The target is a DUF6879 family protein from Pseudonocardia, and the binder is a nanobody, with each chain numbered sequentially from its first residue as shown.

Target sequence: MLDGKNMSALIRENYRRPGDRKDRVERLRWYNVPSQNADRDAFLTGSPIDWARKQAFLDDLADERARGLVSNRVRIFPAVELNEDELMSCHLGYPYVGRDQDIRVLHRGEHAIPDILDHDYWILRPVNDPVHVLRMHYADDGAFLGATDITDPAEQAPYLREWSLSWAIAEPFGPWWTRHGEWHRRVAA
Starting binder sequence, the first template: QVQLAESGGGLVQAGGSLRLSCAASGRTGGLFFMGWFRQAPGKERDFVAGILVAFGLTYYADSVKGRFTITRDNYKNTLYLQMDSLKPEDTAVYYCKGVVPRGRTFSSYDVWGQGTLVTVSS

Everything said here about structure and binding comes from computation; nothing has been measured.

The first design carries F33L. Phe33 sits in CDR1 of the binder and packs on the target's Ala168, a helix residue. Through F33L the binder is modified, and its predicted affinity for the target falls far. The variant has no pose that can be trusted, so its contacts cannot be read. Leucine is also greasy, which suggests that this spot needs the larger, flat aromatic ring. The template is unchanged.

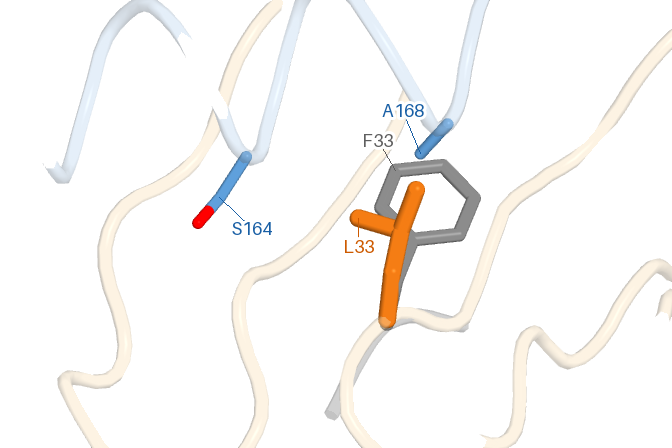
Close-up of F33L, with the old side chain in gray, the new one in orange and the target's Ser164 and Ala168 in blue, the variant laid onto the template's pose. Dashes in these pictures mark polar contacts in a single prediction; the text follows the consensus of the predictions, so the two can differ.

The next design makes D110T in CDR3. In the template, Asp110 forms a salt bridge with the target's Arg104, on a strand. Following D110T, the target is predicted to be bound far worse than by the template, which therefore stays. Again no reliable pose results. Threonine is polar but uncharged, so the likely cost is an arginine left without its partner.

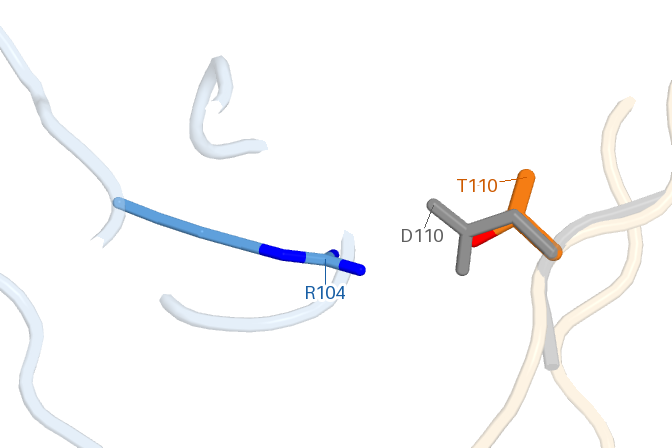
Close-up of D110T beside the target's Arg104, the variant laid onto the template's pose.

F106L comes next, also in CDR3. Phe106 packs on the target's Arg65, Val70, Asp100 and Gln101, and its backbone hydrogen-bonds to Asn72. Binding by the F106L variant is predicted to resemble that of the template, and the change is not carried forward. Leu106 keeps only a faint touch on Val70, while the binder's own Arg104 now packs on the target's Val127. That new contact may offset part of the loss; either way, the phenylalanine ring seems to contribute little.

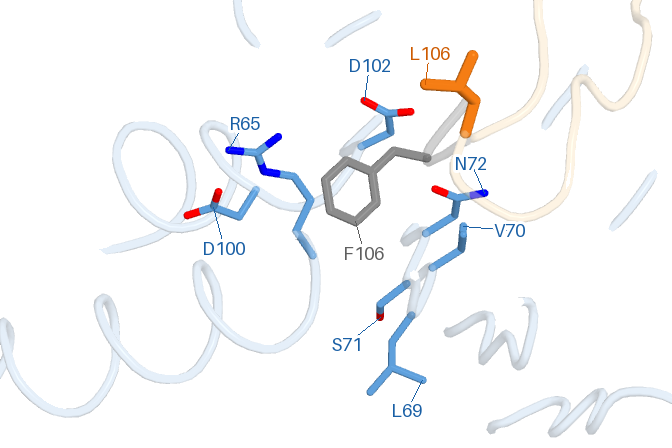
Close-up of F106L with the target's Arg65, Leu69, Val70, Ser71, Asn72, Asp100 and Asp102.

F33D returns to CDR1, where the template's Phe33 lies against the target's Ala168. Once F33D is made, the binder is expected to grip the target far more loosely than the template does, so the template holds. The model settles on no dependable pose. Aspartate is small and charged, a poor substitute for a ring resting on alanine.

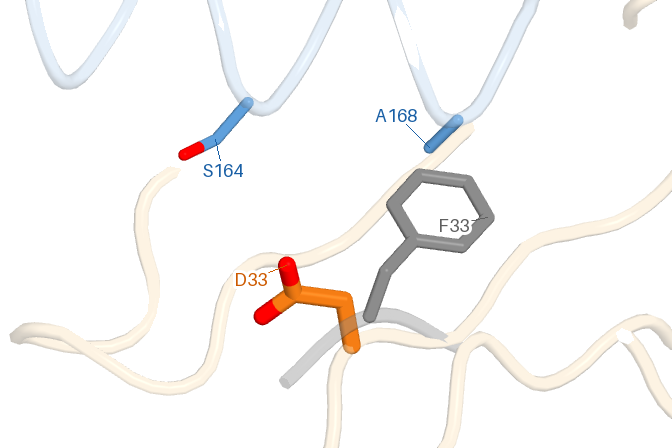
Close-up of F33D with the target's Ser164 and Ala168, the variant laid onto the template's pose.

A combined design follows: F33L + L52M + L57R + S107G. Phe33 packs on the target's Ala168. In CDR2, Leu52 packs on Arg161, Ser164 and Leu165, and Leu57 on Arg161. In CDR3, Ser107 hydrogen-bonds to Asp102. Through these four changes the binder is modified, and its predicted affinity falls far, leaving the template in place. No contacts can be read with confidence. F33L alone already brings a large loss, so the other three cannot be judged, though L57R would set one positive charge facing another.

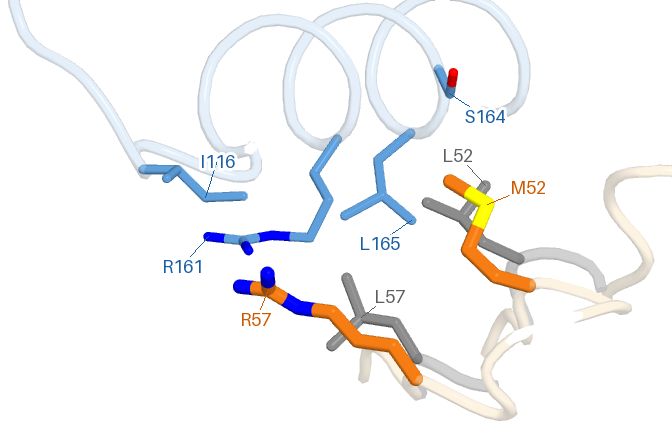
Close-up of L52M and L57R with the target's Ile116, Arg161, Ser164 and Leu165, the variant laid onto the template's pose.

The next design joins Y59R + V99F + S107T + S108R. Tyr59, in CDR2, packs on the target's Pro114, Leu165 and Ile169, and its side chain hydrogen-bonds to the backbone of Ile113. The other three sit in CDR3: Val99 packs on Ala168, Ser107 hydrogen-bonds to Asp102, and Ser108 does so to Trp167. Following these changes, the target is predicted to be bound far worse than by the template, which is kept. The pose is too uncertain to interpret. Y59R puts a charge among greasy neighbors and is a plausible culprit, but nothing here isolates it.

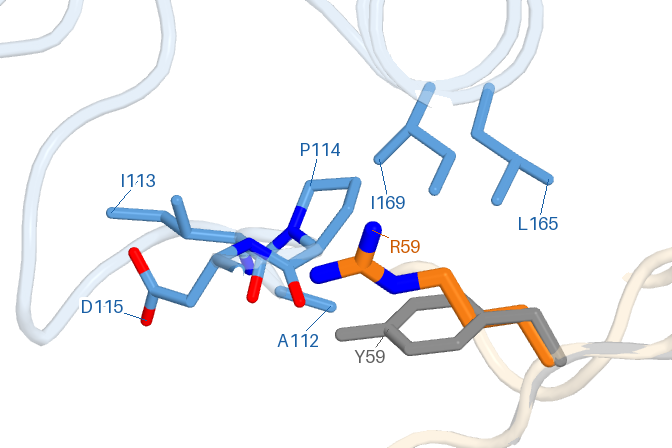
Close-up of Y59R with the target's Ala112, Ile113, Pro114, Asp115, Leu165 and Ile169, the variant laid onto the template's pose.

R102N + G103P + F106G + S108T changes four CDR3 positions. Arg102 and Gly103 have no steady contact with the target; Phe106 packs around Val70, and Ser108 hydrogen-bonds to Trp167. Binding by this variant is predicted to resemble that of the template, and the template remains. Asn102 and Pro103 still make no steady contact, Thr108 keeps the bond to Trp167, and the backbone of Gly106 hydrogen-bonds to the target's Arg21. Ser107 loses its bond to Asp102. With no side chain at all at 106, the phenylalanine again looks dispensable.

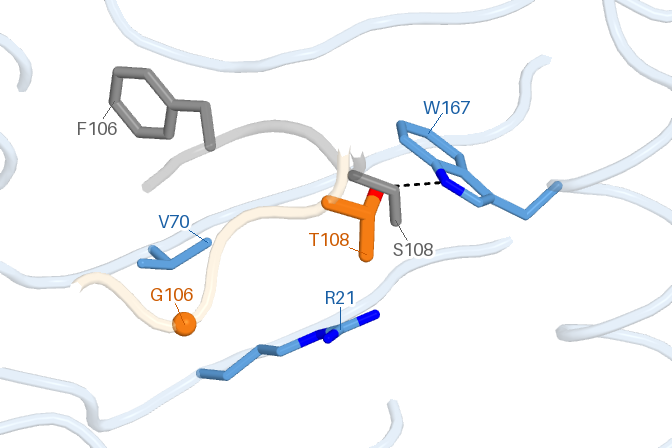
Close-up of F106G and S108T with the target's Arg21, Val70 and Trp167, the old binder laid onto the new pose.

L52P is a single change in CDR2, where Leu52 packs on the target's Arg161, Ser164 and Leu165. Once L52P is made, the binder is expected to grip the target more loosely than the template does, a plain loss that leaves the template standing. Pro52 still packs on Leu165 but gives up Arg161 and Ser164. Ser107 also loses its bond to Asp102, yet the previous design lost that too at no clear cost, so the reduced packing at 52 is the likelier reason.

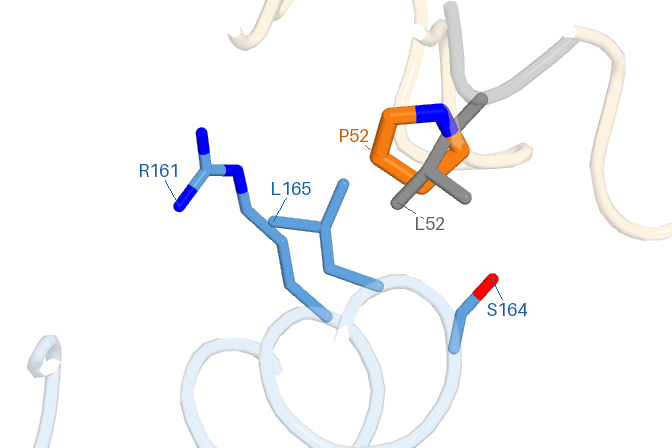
Close-up of L52P with the target's Arg161, Ser164 and Leu165.

V99W enlarges a CDR3 side chain that packs on the target's Ala168. Through V99W the binder is modified, and its predicted affinity falls far; the template stays. No trustworthy pose is found. Tryptophan is much bulkier than valine, and the space beside Ala168 is probably too tight for it.

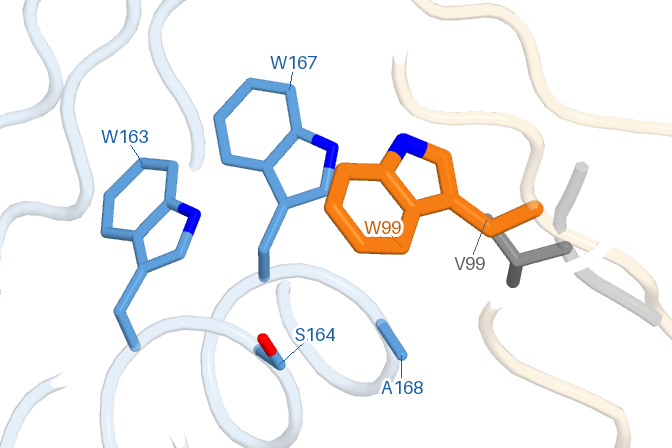
Close-up of V99W with the target's Trp163, Ser164, Trp167 and Ala168.

F55L + K97T + V99D + F106W spans CDR2 and CDR3. Phe55 packs on the target's Arg161. The side chain of Lys97 hydrogen-bonds to the backbone of Ala168, though its charge lies near that of the target's Arg104. Val99 packs on Ala168 and Phe106 around Val70. Following these changes, the target is predicted to be bound far worse than by the template, which is retained. With no firm pose, blame cannot be assigned; V99D, which puts a charge where a small greasy side chain sat, is one candidate.

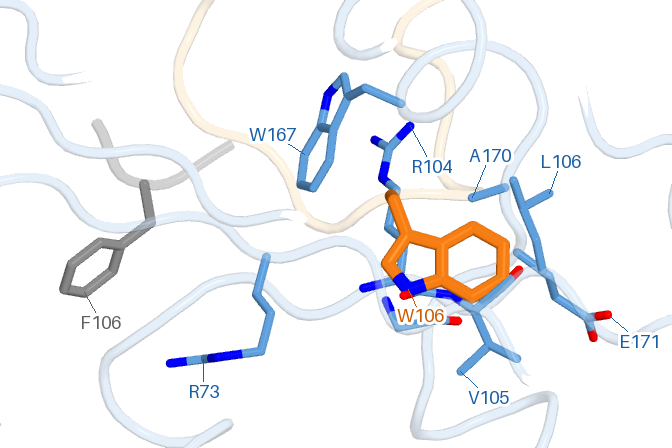
Close-up of F106W with the target's Arg73, Arg75, Arg104, Val105, Leu106, Trp167, Ala170 and Glu171, the variant laid onto the template's pose.

The next design carries L57N + T105R + S108M + D110G. Leu57 packs on the target's Arg161, Thr105 just reaches Val70, Ser108 hydrogen-bonds to Trp167, and Asp110 pairs with Arg104. Binding by this variant is predicted to fall far behind that of the template, so none of the four is kept. The pose is unreliable. D110G removes the same negative charge as D110T, which is costly alone, and that may be enough to explain the result.

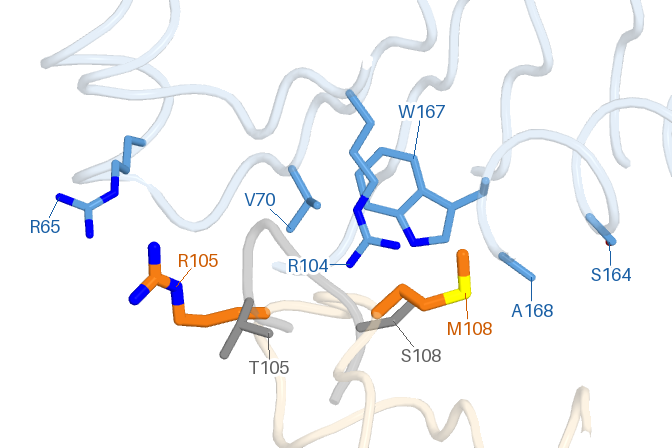
Close-up of S108M and T105R with the target's Arg65, Val70, Arg104, Ser164, Trp167 and Ala168, the variant laid onto the template's pose.

L57E changes CDR2 alone, at the leucine that packs on the target's Arg161. Once L57E is made, the binder is expected to grip the target more tightly than the template does. Glu57 still packs on Arg161 and adds a salt bridge to it. A negative charge probably suits this arginine better than a purely greasy side chain. L57E is carried forward, and the binder that holds it becomes the template.

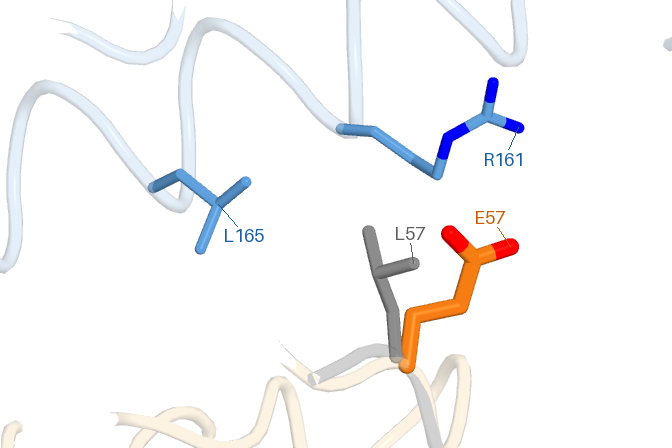
Close-up of L57E with the target's Arg161 and Leu165.

On this new template comes F33R + L52F + Y59E + S108R. Phe33 packs on the target's Ala168; Leu52 on Arg161, Ser164 and Leu165; Tyr59 on Pro114, Leu165 and Ile169; and Ser108 hydrogen-bonds to Trp167. Through these changes the binder is modified, and its predicted affinity falls far. The L57E binder remains the template. No pose is convincing. Three of the four changes bring charge to positions that held none, and position 33 has already proved sensitive, but the shares cannot be separated.

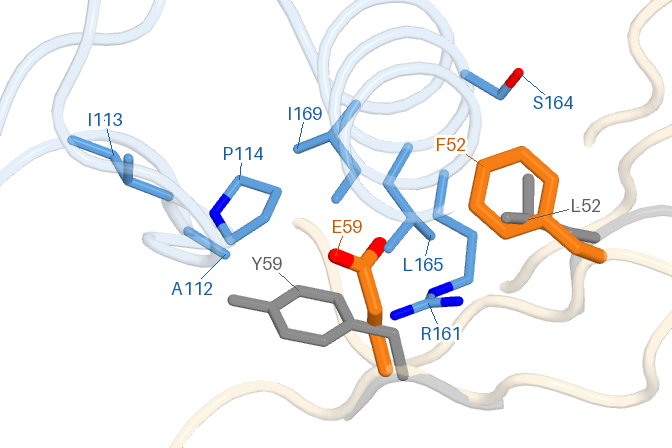
Close-up of Y59E and L52F with the target's Ala112, Ile113, Pro114, Arg161, Ser164, Leu165 and Ile169, the variant laid onto the template's pose.

L31I + E57S + S107R + S108T follows. Leu31, in CDR1, has no steady contact; Glu57 holds the target's Arg161; Ser107 hydrogen-bonds to Asn72 and Asp102; Ser108 bonds to Trp167. Following these changes, the target is predicted to be bound far worse than by the template, which stays. Here the contacts are visible. Arg107 forms a salt bridge with Asp102 and packs on Val70, though near the like charge of Arg65. Thr108 keeps its bond, and Phe55 gains packing on Leu160. Ser57 hardly meets Arg161, so the lost salt bridge is a likely factor, but the contacts do not fully explain so large a drop.

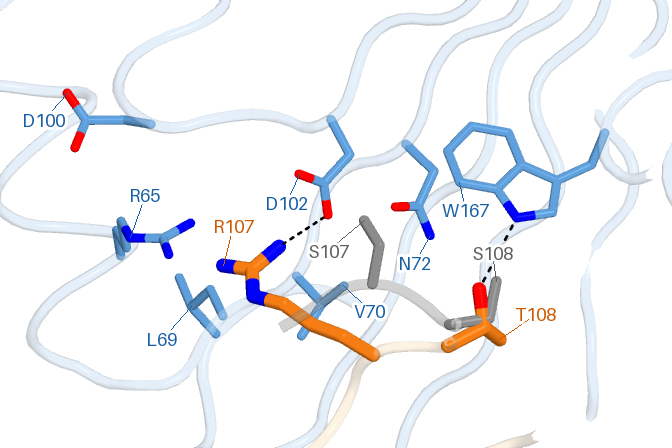
Close-up of S107R and S108T with the target's Arg65, Leu69, Val70, Asn72, Asp100, Asp102 and Trp167.

S108T is now made alone, at the CDR3 serine that hydrogen-bonds to the target's Trp167. Binding by the S108T variant is predicted to resemble that of the template, which is kept. Thr108 makes the same bond. Nearby, Phe106 gains packing and a backbone hydrogen bond to Arg21, and Phe37 packs on Ile169, while Ser107 loses its bond to Asp102. Serine and threonine both carry a hydroxyl, which probably explains why they are interchangeable here.

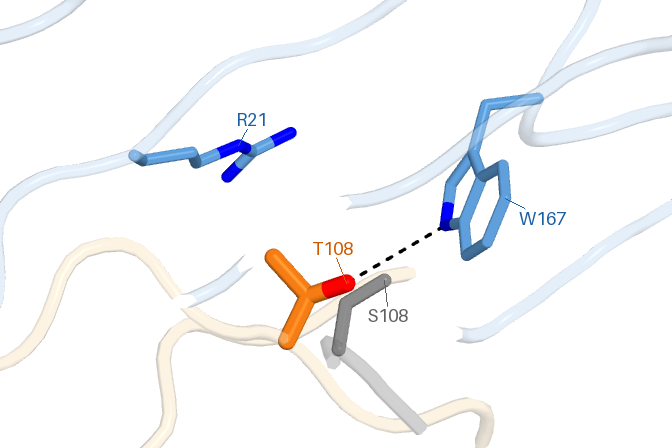
Close-up of S108T with the target's Arg21 and Trp167.

L52V + S107V + S108R + D110H alters four contact positions. Leu52 packs on the target's Arg161, Ser164 and Leu165; Ser107 hydrogen-bonds to Asn72 and Asp102; Ser108 to Trp167; and Asp110 pairs with Arg104. Once these changes are made, the binder is expected to grip the target far more loosely than the template does, and the template is unchanged. No pose earns confidence. Losing the negative charge at 110 is again a sufficient suspect, though not the only one.

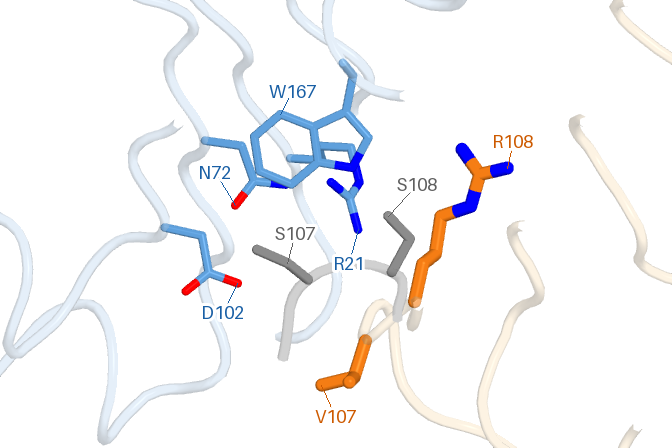
Close-up of S107V and S108R with the target's Arg21, Asn72, Asp102 and Trp167, the variant laid onto the template's pose.

F33Y + L52F + S108G + D110L touches the same CDR1, CDR2 and CDR3 contacts: Phe33 on the target's Ala168, Leu52 on Arg161, Ser164 and Leu165, Ser108 with Trp167, and Asp110 with Arg104. Through these changes the binder is modified, and its predicted affinity falls far, so the template stands. The contacts cannot be read. D110L gives up the charge facing Arg104, which may suffice; whether tyrosine could serve at 33 stays open.

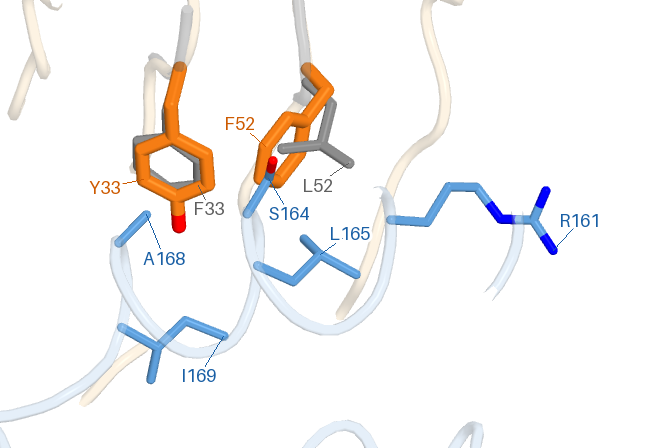
Close-up of L52F and F33Y with the target's Arg161, Ser164, Leu165, Ala168 and Ile169, the variant laid onto the template's pose.

F32W + F106G + S107R + S108T is built on the L57E template. Phe32, in CDR1, only grazes the target's Ser164 and Trp167, and Phe106 only grazes Arg21 and Val70. Ser107 hydrogen-bonds to Asn72 and Asp102, and Ser108 to Trp167. Following these changes, the target is predicted to be bound better than by the template. Trp32 now packs on Ser164 and Trp167, Arg107 forms a salt bridge with Asp102 and packs on Val70, Thr108 keeps its bond, and Gly106 makes only slight contact. The larger aromatic ring and the new charge pair are likely contributors, but the four changes are not separated. All four are carried forward.

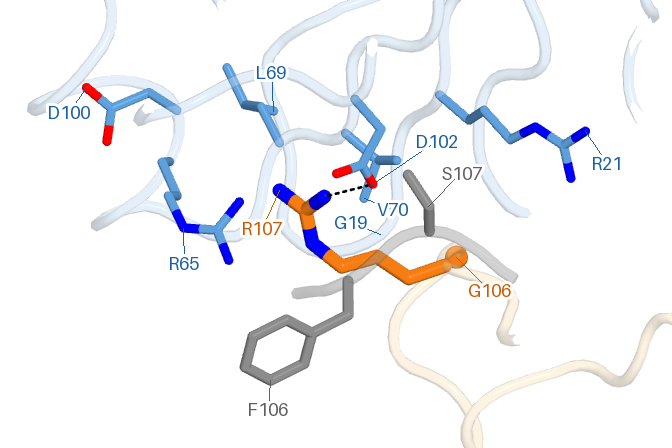
Close-up of S107R and F106G with the target's Gly19, Arg21, Arg65, Leu69, Val70, Asp100 and Asp102.

This last design is the best overall, predicted to bind far better than the starting binder, from which it differs by F32W + L57E + F106G + S107R + S108T.

Final binder sequence: QVQLAESGGGLVQAGGSLRLSCAASGRTGGLWFMGWFRQAPGKERDFVAGILVAFGETYYADSVKGRFTITRDNYKNTLYLQMDSLKPEDTAVYYCKGVVPRGRTGRTYDVWGQGTLVTVSS

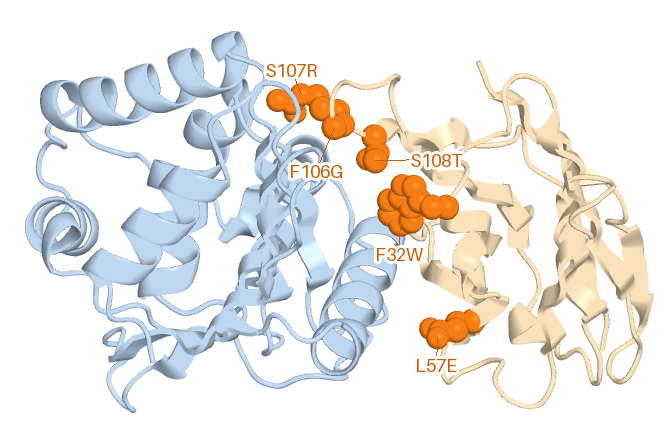
The whole final complex, target in pale blue and binder in pale orange, with the side chains that differ from the start shown as orange spheres.

What this target wants, as far as the predictions go, is a greasy core ringed by well-matched charges. In the core, they favor phenylalanine at 33 and valine at 99, both against Ala168: leucine or aspartate at 33, and tryptophan at 99, are each very costly alone. Leucine at 52 is favored over proline, while its other replacements were tried only in company. Tyr59 packs among Pro114, Leu165 and Ile169, and both designs that put a charge there fail, though never with that change alone.

Around the core, the target's arginines call for acids. Asp110 opposite Arg104 is the clearest case, since threonine there is very costly by itself and every design lacking the aspartate fares far worse. Glutamate at 57 improves on leucine by pairing with Arg161. The target's Asp102 can take a positive partner, and Arg107 supplies one in the best design; the same arginine also appears in a design that fares far worse, so its value depends on company or remains unproven. Tryptophan at 32 comes with the same caution, having been tried only once and in combination.

Some positions are forgiving. Serine and threonine serve equally at 108, where a small hydroxyl side chain keeps the bond to Trp167, and position 106 tolerates phenylalanine, leucine or glycine. The predictions advise against shrinking or charging the ring at 33, crowding Ala168 from 99, or removing the acid at 110.